The starting design is a nanobody that sits against a largely helical surface of bacterial dihydroneopterin triphosphate 2'-epimerase. All structures and binding outcomes here come from computation rather than experiment.

Target sequence: MGTIKLKKIRARTIIGCMGIERVEKQDILINLEVKYDSTKASLSDNVEDSLNYKDLEGKVVEFVENSDFHILERLSRAILEFILQDSRIKWSSIEIEKPKALKFCDTVSYSITSDDI

Starting nanobody: QVQLVESGGGSVQAGGSLRLSCAASGSISSFFVLAWFRQAPGKGREGVAVIIRGGPPWDAVKGRFTISQDNAKNTLYLQMNSLKPEDTAMYYCAAAKKVRGLFVPPGEDDYDYWGQGTQVTVSS

In silico complex, binder last:
């Protein structure tokens, strides 16, 4: 079982409950981990046997940028449910950051794994 | 502005198959989420299949239903196999331009565009 990590995926989306948050997109960062059976790919050296992380990144960004959830808990869960439709993914972890959401810290984030849903 | 119109409903014996169609008056590719719902008499409307752009099709009935789309024909399909009497319902297509809620299973409040429905009746 191998792990692909997509670190600090940049996306802009509607997220949050405040009035301005419902109409102006915010920058967020997404840290995503997926586990899949990489045995065949590791033996064949064939990209077609691998989980395509470029496609995964693109699908996640497109999903997020076409969403308007209110809270990170819901957005995180929705992304996990979306990507877990691919049966090759056996486990996943997601963390979503809103780096400019709070006055007194650098960022706020929420994380869950496929074990938690 | 976009209108959705279902067709292909009818009566069928248990074990049979039907293919429902949903024609869109505009570009079906403009929707990020496409779904089929059904409503049996005396019951609430429930989601039975969904497809999200870039994702695989999903159904609520253990692979008996397959949602698909043909962008060239601006048509959404529901292939219904191994039909059972409990599948008897009015079937609706639905669409949304954004993801607003849980989509597996589909929630009816998360969709903006609806057809008027087509009846499917499965006899034993």
């Amino acid at each position: 079982m191998g792990t692909i990590k997509l670190k600090k995926i940049r996306a802009r989306t509607i997220i949050g409950c405040m009035g301005i948050e419902r109409v102006e997109k915010q920058d967020i960062l997404i840290n995503l981990e997926v586990k899949y059976d990489s045995t065949k790919a590791s033996l064949s050296d064939n990209v077609e046997d691998s989980l395509n992380y470029k496609d995964l990144e693109g699908k996640v960004v497109e999903f997020v940028e076409n969403s308007d959830f209110h809270i990170l808990e819901r957005l995180s869960r929705a992304i996990l449910e979306f990507i877990l439709q691919d049966s090759r993914i056996k486990w996943s972890s997601i963390e979503i950051e809103k780096p400019k959401a709070l006055k007194f810290c650098d960022t706020v984030s929420y994380s869950i794994t496929s074990d938690d849903i | 502005q976009v209108q959705l119109v279902e067709s292909g409903g009818g009566s069928v014996q248990a074990g049979g198959s039907l293919r429902l169609s949903c024609a869109a008056s505009g570009s079906i590719s403009s929707f990020f989420v496409l779904a089929w719902f059904r409503q049996a008499p005396g019951k609430g409307r429930e989601g039975v299949a969904v497809i999200i752009r870039g994702g695989p099709p999903w159904d609520a009935v253990k692979g008996r239903f397959t949602i698909s789309q043909d962008n060239a024909k601006n048509t959404l399909y529901l292939q219904m196999n191994s039909l059972k009497p409990e599948d008897t319902a009015m079937y609706y297509c639905a669409a949304a331009k954004k993801v607003r809620g849980l989509f597996v299973p589909p929630g009816e409040d998360d969709y903006d565009y609806w057809g008027q429905g087509t009846q499917v009746t499965v006899s034993s």

Residues are numbered sequentially along each chain, not by an antibody convention. In the binder's CDR1, F32 rests against target E62, F63 and N66. In CDR2, I52 meets target F63 and F82, R53 forms a salt bridge with target E62, the G54 backbone hydrogen-bonds to target K59, and P56 lies against target Q85.

In CDR3, K98 lies along target N66 and D68, while V99 contacts target F63 and F69 and pairs its backbone with that of N66. Binder L102 leans on target R74, and binder F103 covers target F63, A78, E81 and F82. This design is the first running best.

## Candidate 1: G101L+L102Q

The predicted effect of G101L+L102Q is a decrease in binding. Beforehand, binder G101 only grazes target F69 and R74, and binder L102 rests on R74. The variant cannot be placed reliably, so its contacts are unknown. Either added bulk at 101 or added polarity at 102 could be responsible, and neither mutation is kept.

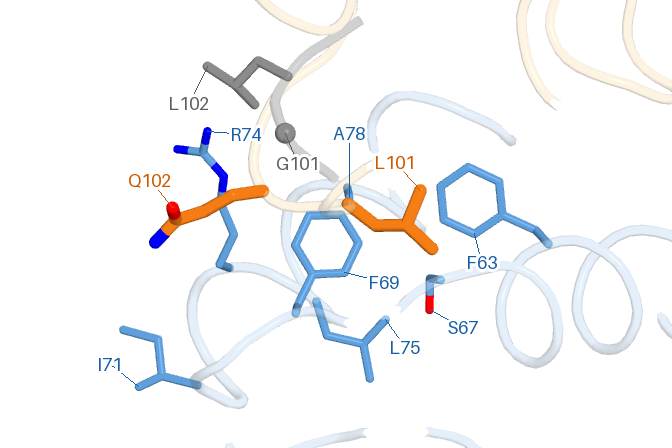
G101L+L102Q laid onto the earlier pose near target F69 and R74, with old side chains gray, new ones orange and target residues blue. The close-ups each come from a single predicted structure, whose polar contacts are dashed; some don't hold up in repeat predictions, and the text doesn't count them.

## Candidate 2: F32W

The F32W variant shows reduced predicted binding to the target. Phenylalanine fits against target E62, F63 and N66, whereas tryptophan leaves the pose uncertain. The larger ring system may not suit this space, and binder F32 stays.

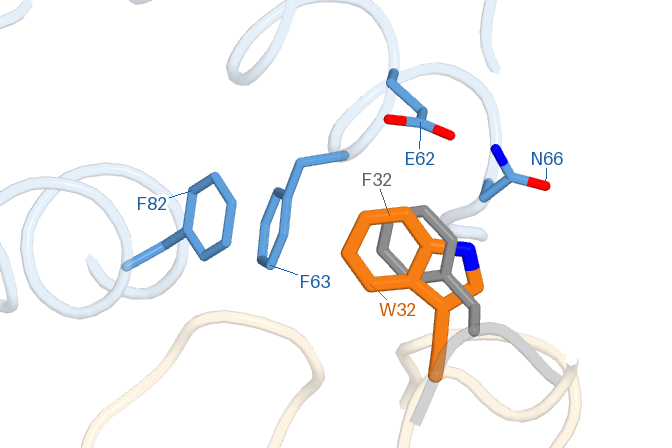
F32W beside target E62, F63, N66 and F82.

## Candidate 3: L102F

In silico, the affinity of L102F improves over the running best. Both side chains lie against target R74, and binder V99 gains a contact with target S67. An aromatic face may be a better partner than leucine for arginine's flat, charged group. L102F is carried forward.

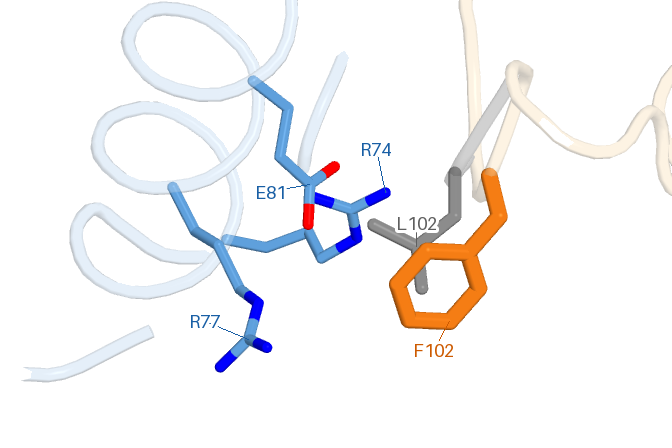
L102F beside target R74, R77 and E81.

## Candidate 4: K98D

For K98D, the computed change in binding is a large decrease. Lysine lies along target N66 and D68, but the aspartate variant has no dependable pose. A shorter, negative side chain would plausibly lose that packing and repel D68. The mutation is dropped.

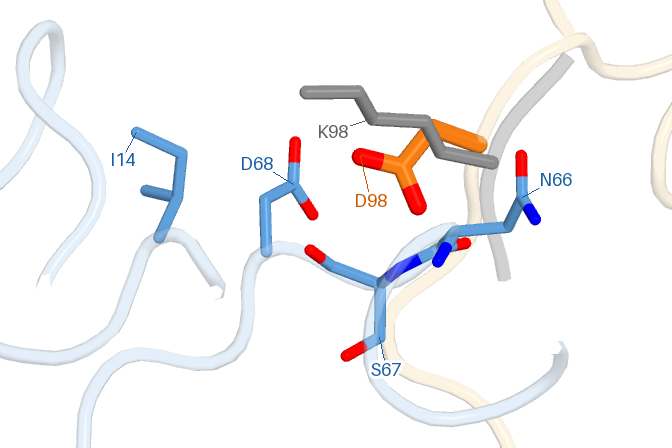
K98D laid onto the earlier pose near target N66, S67 and D68.

## Candidate 5: G101L

The G101L variant shows sharply reduced binding in the prediction. In the running best, the backbone of binder G101 hydrogen-bonds to target R74; with leucine, the arrangement is uncertain. Glycine may allow a close approach or a loop shape that a side chain obstructs, and it is retained.

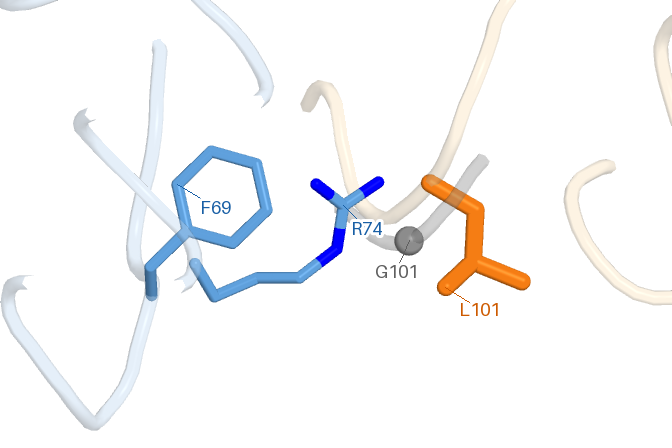
G101L beside target F69 and R74.

## Candidate 6: G101S+F102R

The modelled affinity of G101S+F102R falls far below that of the running best. Both original residues engage target R74, and the new contacts cannot be assigned. Arginine could repel R74, while serine could disturb the loop, but their effects are not separable here. Both are discarded.

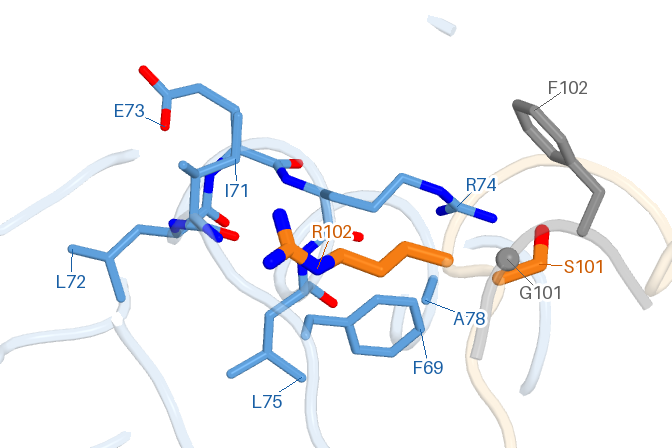
G101S+F102R laid onto the earlier pose near target F69, E73 and R74.

## Candidate 7: F32L

The predicted result of F32L is a large loss of binding. No trustworthy pose emerges to compare with phenylalanine's packing on target E62, F63 and N66. Leucine is also hydrophobic, which suggests that the ring's shape matters. Binder F32 remains.

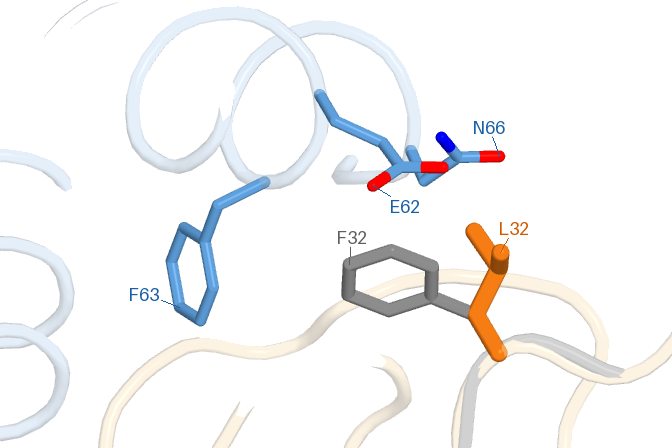
F32L laid onto the earlier pose near target E62, F63 and N66.

## Candidate 8: K98I+V99T

The K98I+V99T variant shows much weaker computed binding. Binder K98 normally contacts target N66 and D68, while binder V99 touches target F63, S67 and F69 and hydrogen-bonds to the N66 backbone. The variant's placement is unresolved. Removing a positive charge near D68 or bringing a hydroxyl to the aromatic patch could each be costly, and the pair is rejected.

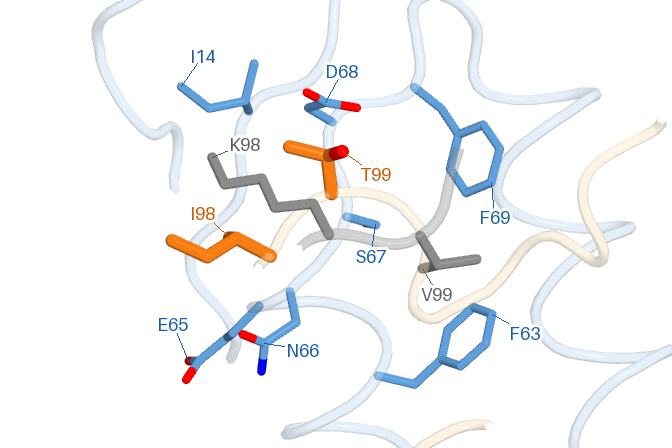
K98I+V99T laid onto the earlier pose near target F63, N66, D68 and F69.

## Candidate 9: F32W+G101P

In silico, the affinity of F32W+G101P declines steeply relative to the running best. The mutations alter the ring facing target E62, F63 and N66 and the backbone bonded to target R74, leaving no reliable pose. Tryptophan is already unfavorable alone in the starting design, and proline may add strain by restricting the loop. Neither is adopted.

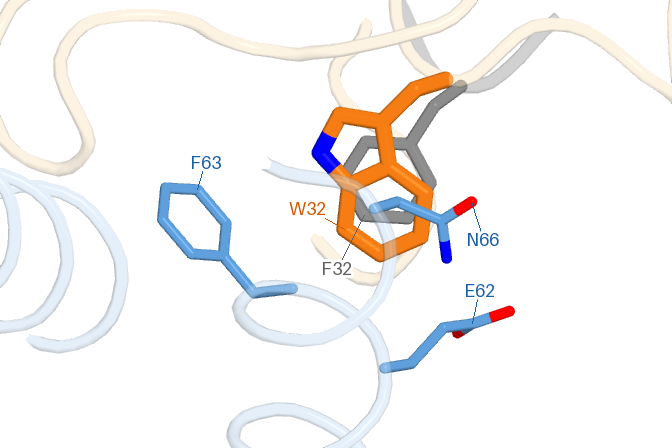
F32W, from the double variant laid onto the earlier pose, near target E62, F63 and N66.

## Candidate 10: F102Y

For F102Y, the predicted change in binding is an increase. Phenylalanine rests against target R74, yet tyrosine only brushes it, so the contacts do not explain the gain. Tyrosine keeps the ring and adds a hydroxyl, which might suit partly exposed surroundings. The running best now carries Y102.

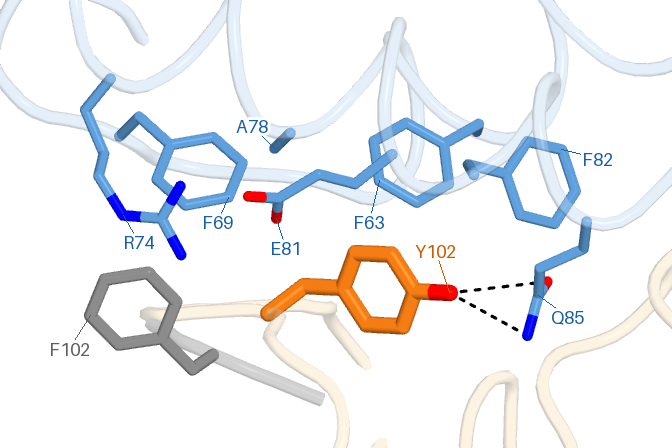
F102Y with target residues including R74, A78 and E81.

## Candidate 11: F32V

The F32V variant shows greatly reduced predicted binding. Valine still reaches target N66 but loses phenylalanine's contacts with target E62 and F63. It appears too short to span this stretch of helix, so binder F32 is kept.

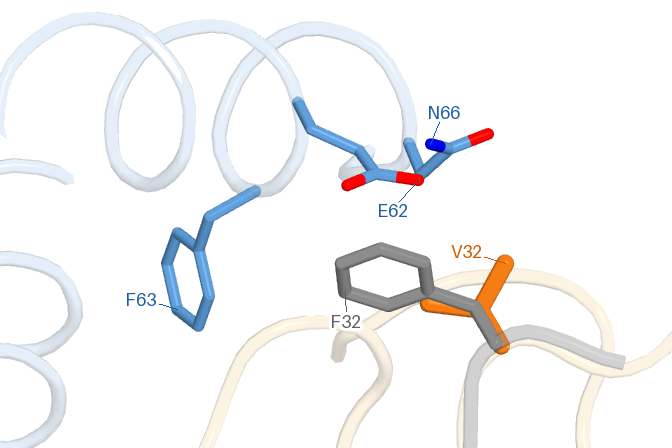
F32V beside target E62, F63 and N66.

## Candidate 12: R53N

The computed affinity of R53N declines relative to the running best. Arginine both packs against target E62 and forms a salt bridge with it, whereas the shorter, neutral asparagine hardly reaches it. Binder V99 gains a backbone hydrogen bond with target D68, apparently too little to compensate. Arginine stays.

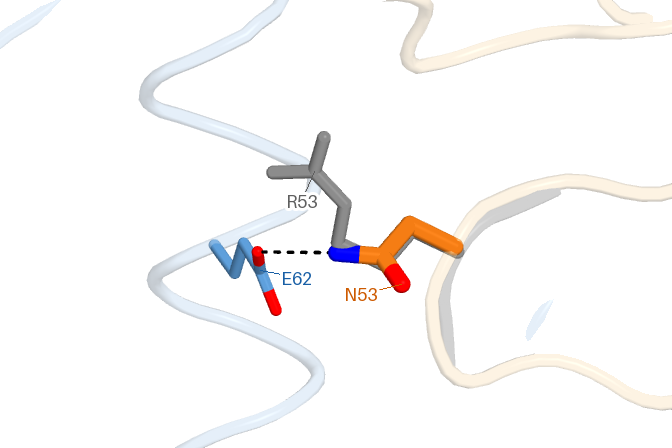
R53N beside target E62.

## Candidate 13: F32L

With binder Y102 now present, the predicted effect of F32L is again a large decrease in binding. The ring's contacts with target E62, F63 and N66 give way to an uncertain pose. The preference for phenylalanine thus holds in both backgrounds, and the running best is unchanged.

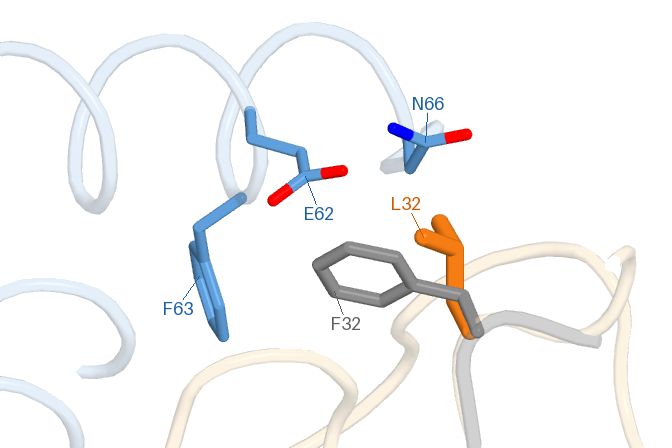
F32L overlaid on the earlier pose beside target E62, F63 and N66.

## Candidate 14: K98R+F103L

The K98R+F103L variant shows greatly improved predicted binding. Arginine preserves lysine's contacts with target N66 and D68. Binder F103 by this stage packs only against target E81, and leucine instead meets target F63 and A78. Binder V99 also gains a backbone hydrogen bond with target D68.

Leucine may settle more easily on the nonpolar patch, while arginine keeps a positive charge near an acidic residue. Neither mutation is tested alone, so the credit belongs to the pair, and both are carried forward.

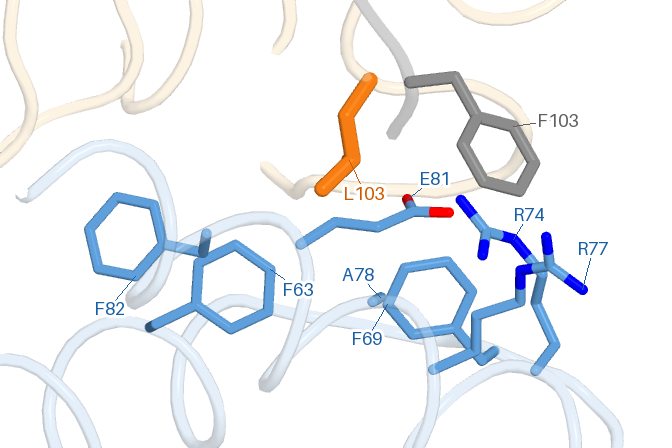
F103L among target F63, A78, E81 and F82.

## Candidate 15: P57V+Y102L

In silico, the affinity of P57V+Y102L drops far below that of the running best. Binder P57 has no consistent target contact, whereas V57 makes a backbone hydrogen bond to target Q85. Binder L102 packs against target R74 and R77, where tyrosine only skims R74.

Elsewhere, however, binder G54 and G101 lose their hydrogen bonds to target K59 and R74, respectively, and binder P56 loses its packing on target Q85. Binder R98 also comes near the like charge of target K25. The local gains seem to come with a wider disturbance that cannot be assigned to either mutation, and both are dropped.

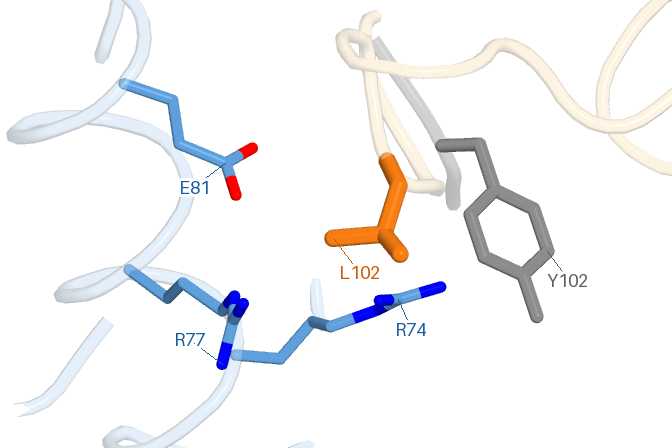
Y102L beside target R74, R77 and E81.

## The final design and what the target favors

The best design overall is candidate 14, which differs from the start by K98R+L102Y+F103L. It is predicted to bind far better than the starting nanobody, and its interface is modelled with confidence.

Final nanobody: QVQLVESGGGSVQAGGSLRLSCAASGSISSFFVLAWFRQAPGKGREGVAVIIRGGPPWDAVKGRFTISQDNAKNTLYLQMNSLKPEDTAMYYCAAAKRVRGYLVPPGEDDYDYWGQGTQVTVSS

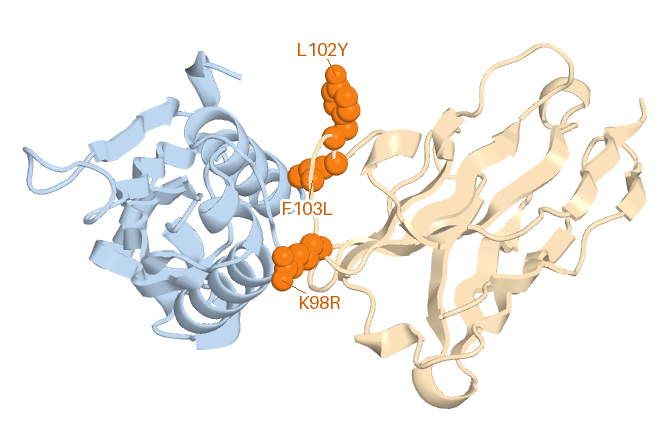
The final complex, with the target pale blue, the binder pale orange and side chains that differ from the start as orange spheres.

The predictions favor a hydrophobic center around target F63, formed by binder F32, I52, V99 and L103. Phenylalanine at 32 outperforms tryptophan, leucine and valine. Leucine at 103 is favored together with arginine at 98. At binder position 102, near target R74, an aromatic residue is preferred, with tyrosine ahead of phenylalanine.

Around this center, the predictions favor positive side chains facing the target's acidic residues. Binder R53 forms a salt bridge with target E62, and binder R98 lies against target D68. In the final model, binder R100 also forms a salt bridge with D68, although no candidate tests it. Backbone hydrogen bonds from binder G54, V99 and G101 complete the interface.

The clearest binder changes to avoid, according to these predictions, are replacing F32, removing the long cationic side chain at 53, placing an acid at 98 and adding bulk at 101. Glutamine or arginine at 102 and threonine at 99 also appear in poorer designs, but only alongside other mutations, so the case against them is less certain.